# Nanobody substitutions against an XRE family transcriptional regulator

The target is an XRE family transcriptional regulator, possibly just one domain of it.

Target sequence: MQKLTKKQKLRKQELKPKTKLRKERKKHELTTVFMADLIGLKDRRQYEQKESGKAPFHDYEISIISNYFHKTESELFF

Starting nanobody (VHH) sequence: QVQLQESGGGLVQPGGSLRLSCAASGSTENIRIMGWYRQDPGKGRELVALISRSGAARYAGSVKGRFTISRDNAKNTVYLEMSSLKPEDTAVYYCNALTPSPNSGYREFWGQGTQVTVSS

Here is the predicted structure of the unmutated complex.
């Protein structure tokens, strides 16, 4: 049974549901299709996995979303 | 660079209808979101409607049920069908487009605006 590396443990701890982001998205009445298009994902399912914490956001995706909502990364992702 | 050309504004009576168009030209292949904002004199621009590349739309609450946004990706054109117009819809309407930017996440482009006047 393979143990997680230090990097993998940190990534798993950082992969939490993004409840502040979800709240902000829903406040603006935006669909996950809209968000996927905004950050250049081909599929709303990929966005949904990231928002629910099953996959990480890339740094440039975080930048796009933070700028779009005029909020800090801390306000939306942490 | 992206250039946006708006058309379709004008004077209309309350209860009337108008159709706004915004054609995008230039480097249009990466436009992800297009939409309409409007501005009263002395105020900031407020959202009216947005539409994503795949057709996901969002509306301000004040226009829901009265305005419809649509997009023709082949022509890089967005449309705003406005019906049941009210005097409070009077504003300059601006077309907006978002593209990716390597350094700031996205870049915004704006049209010059088209006046919509709903006279009582």
């Amino acid at each position: 049974m393979q143990k997680l590396t230090k990097k993998q443990k940190l990534r798993k701890q950082e992969l939490k549901p993004k409840t502040k982001l979800r709240k902000e998205r829903k406040k603006h009445e935006l669909t996950t299709v809209f968000m996927a298009d905004l950050i250049g994902l081909k599929d709303r399912r990929q966005y949904e996995q990231k928002e629910s914490g099953k996959a990480p956001f890339h740094d440039y995706e975080i930048s796009i979303i933070s700028n779009y909502f005029h909020k800090t990364e801390s306000e939306l992702f942490f | 660079q992206v250039q946006l050309q708006e058309s379709g504004g004008g004077l209309v009576q309350p209860g009337g209808s108008l159709r706004l168009s915004c054609a995008a030209s230039g480097s249009t292949e990466n436009i992800r979101i297009m939409g309409w904002y409007r501005q009263d004199p002395g105020k900031g621009r407020e959202l009216v409607a947005l539409i994503s590349r795949s057709g996901a739309a969002r509306y301000a609450g004040s226009v829901k049920g009265r305005f419809t946004i649509s997009r023709d990706n082949a022509k890089n054109t967005v449309y705003l069908e406005m019906s049941s117009l009210k005097p409070e819809d009077t504003a300059v309407y601006y077309c907006n487009a978002l593209t990716p930017s390597p350094n700031s996440g996205y870049r915004e482009f704006w049209g010059q605006g088209t006046q919509v006047t709903v006279s009582s």

The site comprises target helix residues H28, V33, F34, D37, L38, I39, Y60, I64, N67 and Y68, and loop residues E29, L30, T31 and G40. Numbering is sequential along each chain and follows no antibody scheme. Every structure and outcome here is computed, with no measurement behind it.

Each trial makes one substitution in the current lead, the best design so far.

## Trial 1: A56→V

Binder A56, in CDR2, rests against target V33 and F34. Is A56→V a predicted upgrade?

Result: No, a large downgrade. The variant has no reliable modelled pose. Valine's branched side chain may need more room than this spot offers.

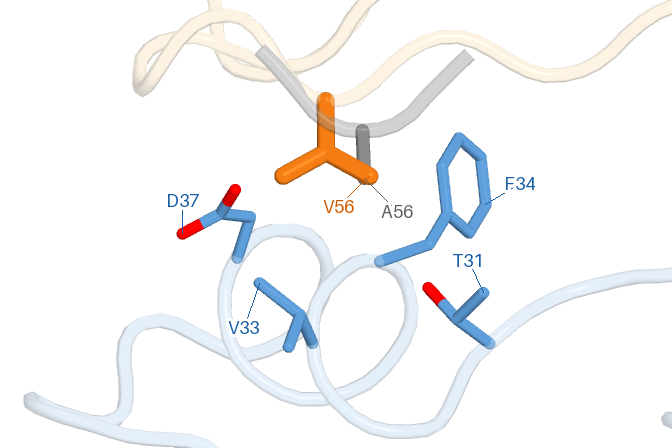
A56→V near target V33 and F34, with the old side chain gray, the new one orange and target residues blue. Here and below, any dashes link polar atoms that lie close in one sampled model; only those that persist from model to model count as bonds in the text.

## Trial 2: S54→A

Binder S54, in CDR2, hydrogen-bonds to target D37 through both backbone and side chain. Is S54→A likely to make the binder stickier?

Result: No, it is predicted to be far less sticky. No dependable pose emerges, suggesting that the hydroxyl's bond to the carboxylate matters.

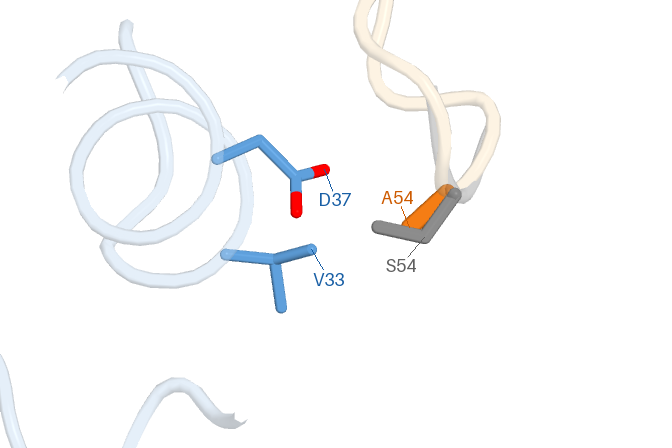
S54→A near target V33 and D37.

## Trial 3: S52→D

Binder S52, in CDR2, lies against target F34 and D37 and hydrogen-bonds to the latter. Is S52→D deleterious to predicted binding?

Result: Yes, severely. The binder's placement becomes uncertain, plausibly because the new negative charge repels target D37.

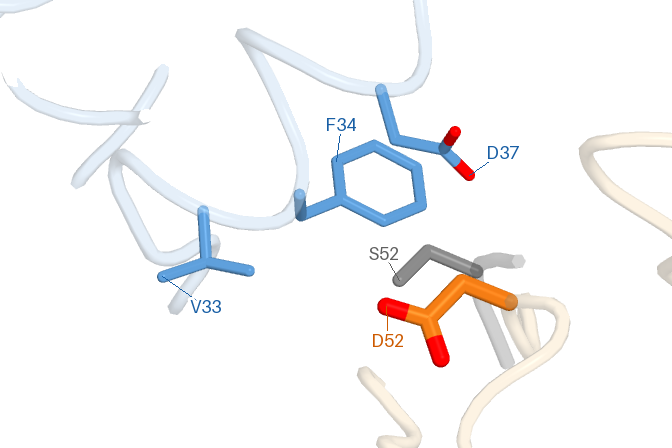
S52→D near target V33, F34 and D37.

## Trial 4: S52→Q

Glutamine puts a long, neutral amide where the same serine meets target F34 and D37. Does S52→Q impair modelled binding?

Result: Yes, greatly. Again no convincing pose forms, so size may matter here as well as charge.

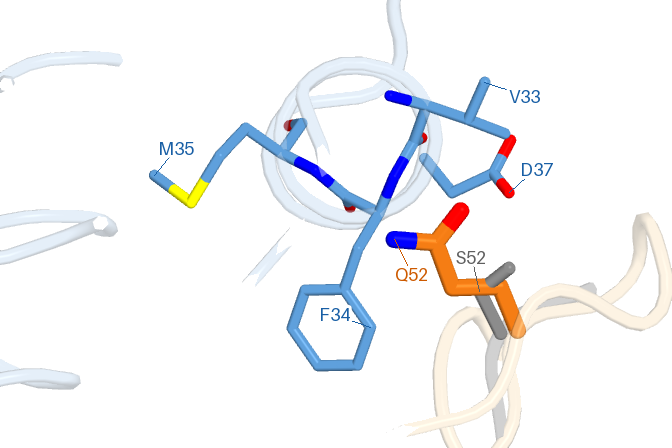
S52→Q, laid onto the earlier design's pose, near target F34 and D37.

## Trial 5: A56→D

Aspartate replaces the binder alanine touching target V33 and F34. In which direction does A56→D push predicted binding?

Result: Sharply downward. The complex cannot be modelled with confidence. A larger, charged group probably suits these nonpolar neighbours poorly.

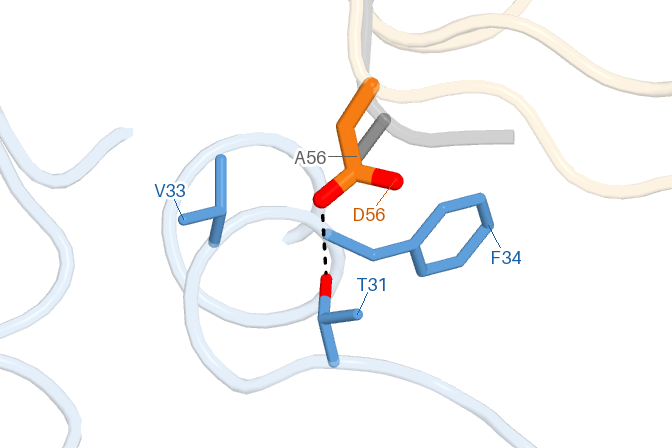
A56→D near target T31, V33 and F34.

## Trial 6: I33→W

Binder I33, in CDR1, nestles against target F34 and L38. Is I33→W a predicted upgrade?

Result: No, a major downgrade, with no trustworthy pose. Tryptophan is also hydrophobic, but its rings may be too bulky for this patch.

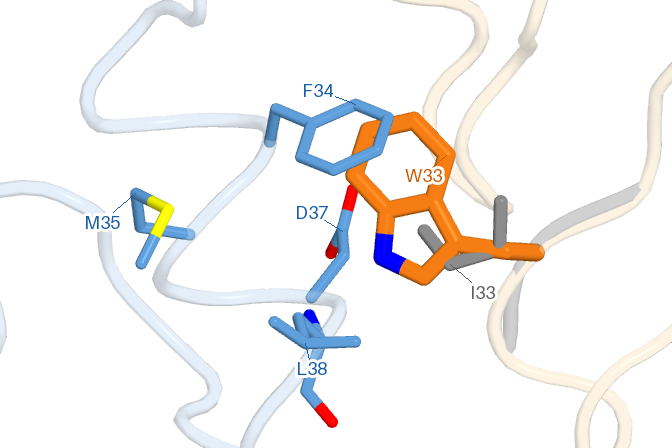
I33→W, laid onto the earlier design's pose, near target F34 and L38.

## Trial 7: A56→N

Asparagine brings an uncharged amide to alanine's place against target V33 and F34. Is A56→N likely to make the binder stickier?

Result: No, it is expected to be much less sticky, and its pose is unsettled. Valine, aspartate and asparagine all exceed alanine in size, which points to limited space.

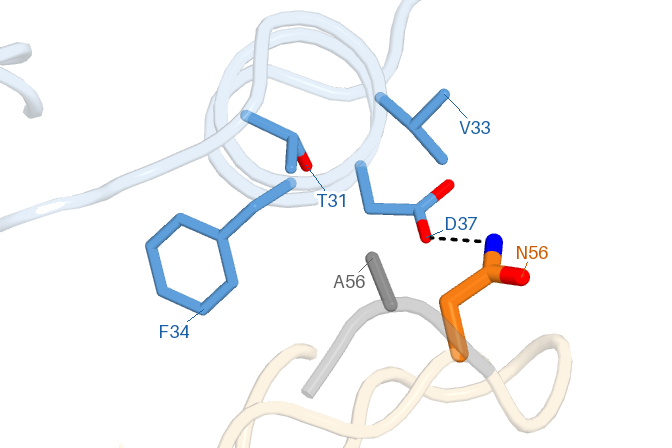
A56→N near target T31, V33, F34 and D37.

## Trial 8: R58→Y

Binder R58, in CDR2, touches target H28 and L30 and hydrogen-bonds to the H28 backbone. Is R58→Y deleterious to computed binding?

Result: Yes, deleterious. No reliable pose is found. A rigid ring presumably cannot match arginine's flexible reach to the backbone.

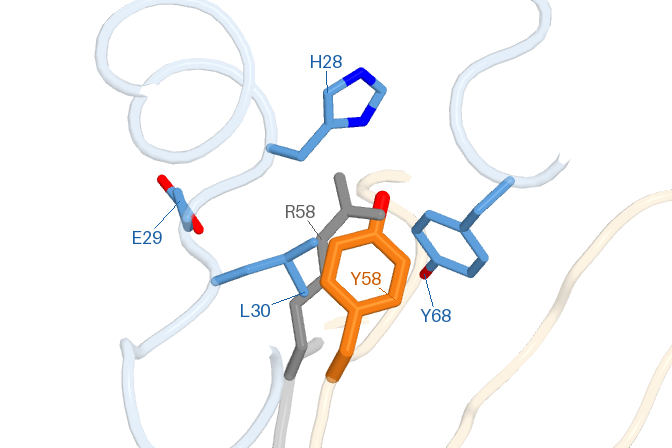
R58→Y near target H28, E29, L30 and Y68.

## Trial 9: L98→F

Binder L98, in CDR3, leans on target Y68. Does L98→F impair predicted binding?

Result: No, it improves it, and the variant becomes the current lead. F98 touches target L38, I64 and Y68, and this wider hydrophobic contact may help. The salt bridge to target E29 passes from binder K64 to R58. Binder Y106 loses its contact with target Y68 and its hydrogen bond to the N67 backbone.

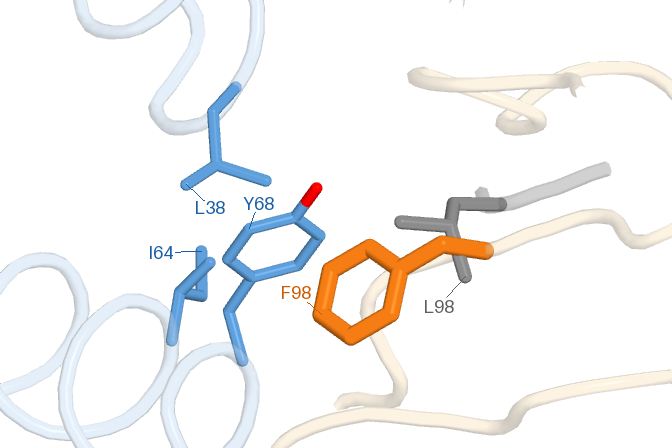
L98→F near target L38, I64 and Y68.

## Trial 10: G105→Y

Binder G105, in CDR3, has no consistent contact with the target. In which direction does G105→Y push modelled binding?

Result: Nowhere; it stays about level, and glycine is kept. The tyrosine only grazes target N67, probably too lightly to matter.

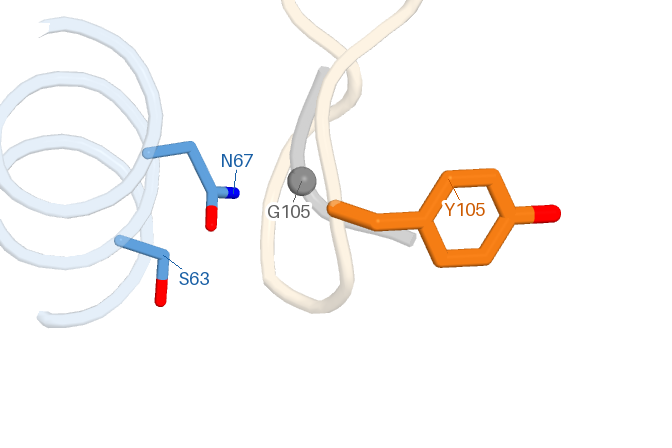
G105→Y near target S63 and N67.

## Trial 11: R58→F

Binder R58 now touches target E29 and L30, forms a salt bridge with E29 and hydrogen-bonds to the H28 backbone. Is R58→F a predicted upgrade?

Result: No, a steep downgrade that leaves the pose in doubt. Phenylalanine offers neither positive charge nor a side-chain hydrogen-bond donor, which likely explains the loss.

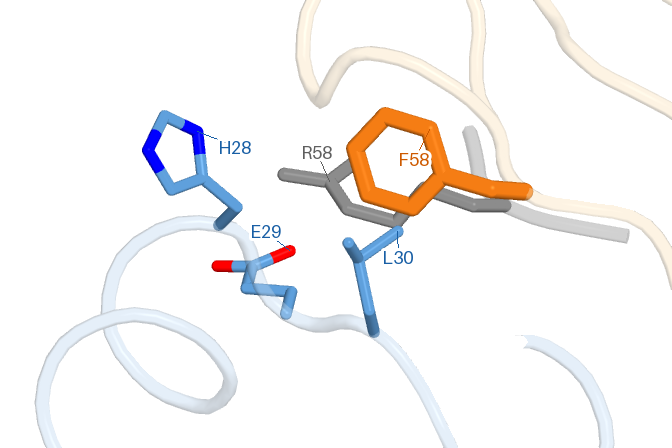
R58→F near target H28, E29 and L30.

## Trial 12: P100→T

Binder P100, in CDR3, sits against target I64. Is P100→T likely to make the binder stickier?

Result: Yes, it is predicted to be stickier, and T100 joins F98 in the current lead. Threonine keeps the I64 contact, while binder K64 regains its salt bridge to target E29 and binder Y106 reaches target S63. Removing proline's backbone constraint may let the loop settle better.

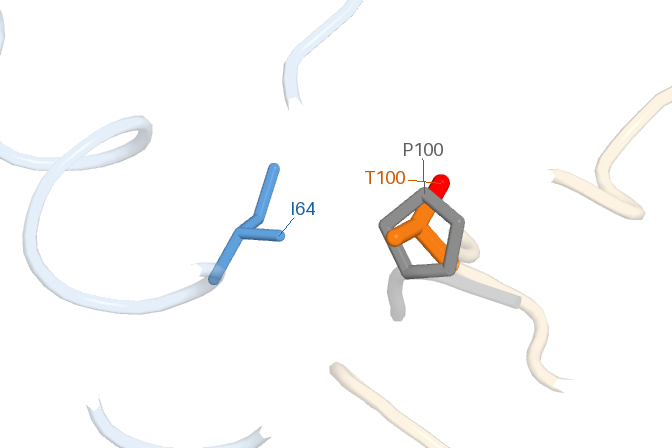
P100→T near target I64.

## Trial 13: Y106→P

Binder Y106, in CDR3, lies across target S63, I64 and N67. Is Y106→P deleterious to predicted binding?

Result: No, it is roughly neutral, and the current lead stands. Proline still touches target I64 and N67, and binder F98 picks up I64. The aromatic ring appears dispensable.

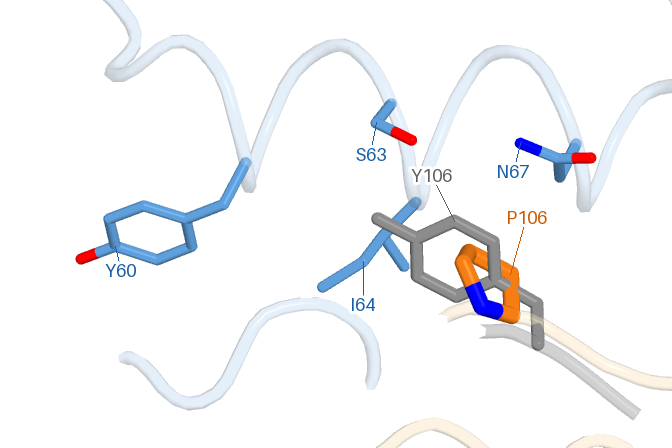
Y106→P near target Y60, S63, I64 and N67.

## Trial 14: S54→H

In the current lead, binder S54 hydrogen-bonds to target D37. Does S54→H impair modelled binding?

Result: Yes, it is impaired. Histidine keeps a hydrogen bond to D37 and presses against it, but binder K64 loses its salt bridge to target E29. A bulkier donor may be only a partial replacement for serine.

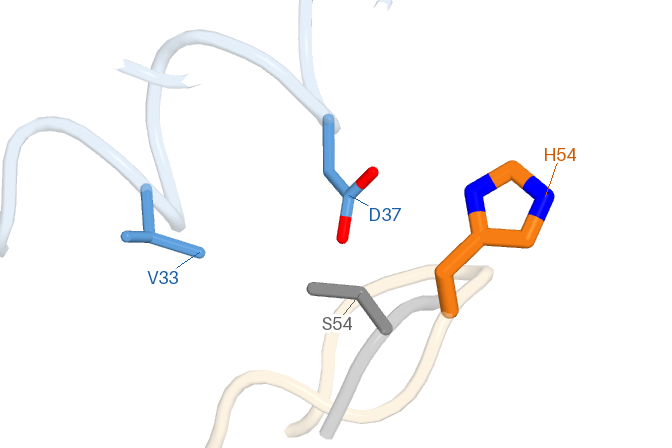
S54→H near target V33 and D37.

## Trial 15: S52→N

Binder S52 still touches target F34 and hydrogen-bonds to D37. In which direction does S52→N push computed binding?

Result: Far downward, with no credible pose. Even a short amide seems too large for serine's place.

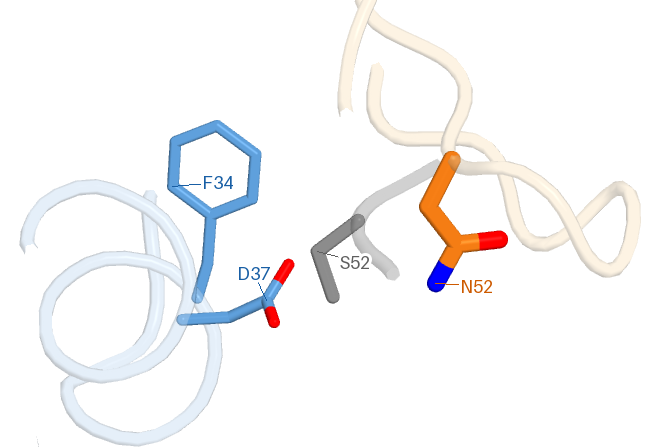
S52→N near target F34 and D37.

## Trial 16: R32→I

Binder R32, in CDR1, rests on target L38. Is R32→I a predicted upgrade?

Result: No, a large downgrade. Isoleucine still touches L38, and binder R58 gains a hydrogen bond to the target E29 backbone. However, binder A56 leaves target V33 and F34, and binder K64 loses its salt bridge. The binder may shift, though the local contact does not explain why.

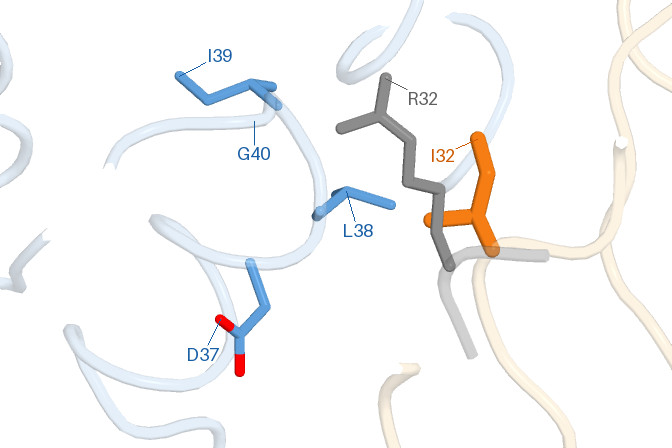
R32→I near target D37, L38, I39 and G40.

## Trial 17: Y106→Q

Glutamine replaces the binder tyrosine spanning target S63, I64 and N67. Is Y106→Q likely to make the binder stickier?

Result: No, predicted binding is about unchanged, so tyrosine stays. Glutamine makes no lasting contact, and the salt bridge from binder K64 to target E29 disappears. Neither that bridge nor the tyrosine's contacts seem essential.

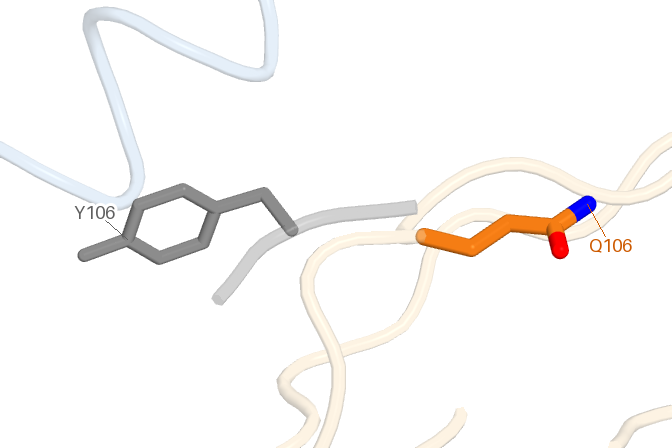
Y106→Q, with the old binder laid onto the new pose and no target residue close enough to draw.

## Trial 18: F98→I

Binder F98 now contacts target L38 and Y68. Is F98→I deleterious to predicted binding?

Result: No; it is highly advantageous, and I98 enters the current lead. Isoleucine touches only target Y68, but binder T100 now contacts target L38 and hydrogen-bonds to its backbone, while binder P102 meets target Y60. Binder R58 loses its salt bridge, and binder Y106 leaves target S63. The β-branched side chain may seat CDR3 better; smaller size alone seems insufficient, since leucine fares worse than phenylalanine in the earlier design with P100.

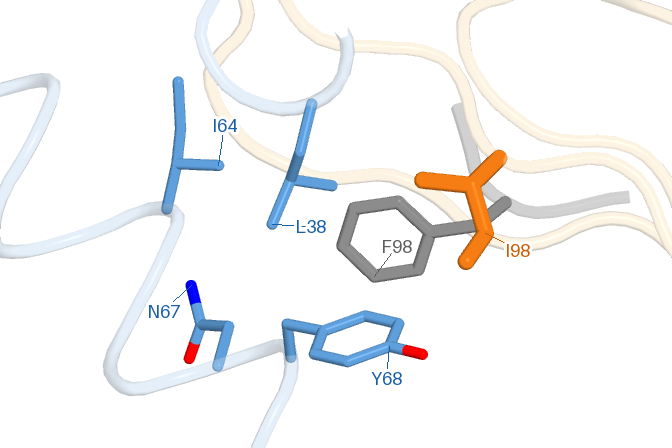
F98→I near target L38, I64, N67 and Y68.

## Trial 19: S52→N

With I98 in place, binder S52 retains its contact with target F34 and its hydrogen bond to D37. Does S52→N impair modelled binding in this setting?

Result: Yes, heavily. Asparagine only brushes those residues, binder S54 loses both hydrogen bonds to target D37, and binder A56 leaves target V33. The extra bulk probably pushes CDR2 away.

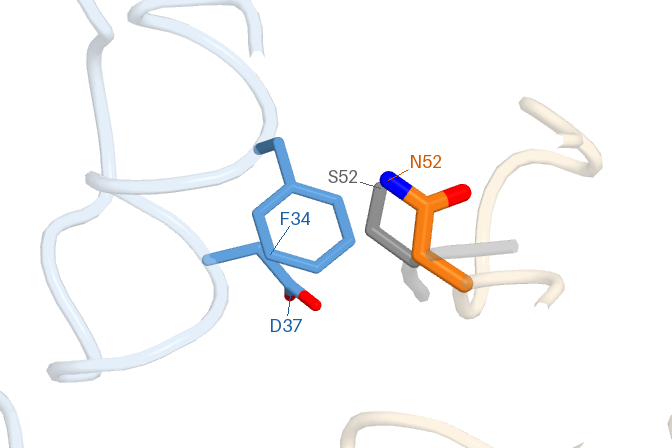
S52→N near target F34 and D37.

## The final design: L98→I/P100→T

The best design is L98→I/P100→T, from trial 18. It is predicted to bind far better than the starting nanobody, and its interface is modelled with confidence.

Final sequence: QVQLQESGGGLVQPGGSLRLSCAASGSTENIRIMGWYRQDPGKGRELVALISRSGAARYAGSVKGRFTISRDNAKNTVYLEMSSLKPEDTAVYYCNAITTSPNSGYREFWGQGTQVTVSS

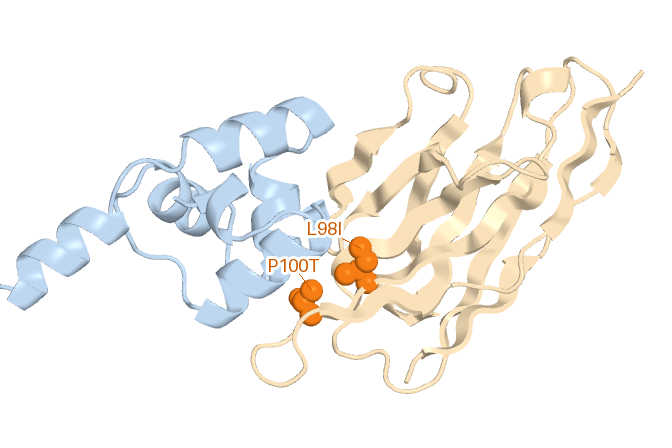
The whole final complex, with the target pale blue, the binder pale orange and the side chains of L98→I/P100→T as orange spheres.

## What this target wants from a binder

The predictions favor small side chains in the binder's CDR2: serines at 52 and 54 to hydrogen-bond to target D37, and alanine at 56 against target V33 and F34. Binder I33 and the untested L50 add hydrophobic contact with target F34. Arginine is preferred at 58, reaching the target H28 backbone, and at 32, beside target L38.

In CDR3, they favor isoleucine at 98 against target Y68, together with threonine at 100 against target L38 and I64. Binder positions 105 and 106 tolerate the substitutions tried, without gain.

The predictions argue against enlarging binder residues 52, 54 or 56, placing aspartate at 52 or 56, removing the hydroxyl at 54, using isoleucine at 32, or putting aromatic rings at 33 or 58.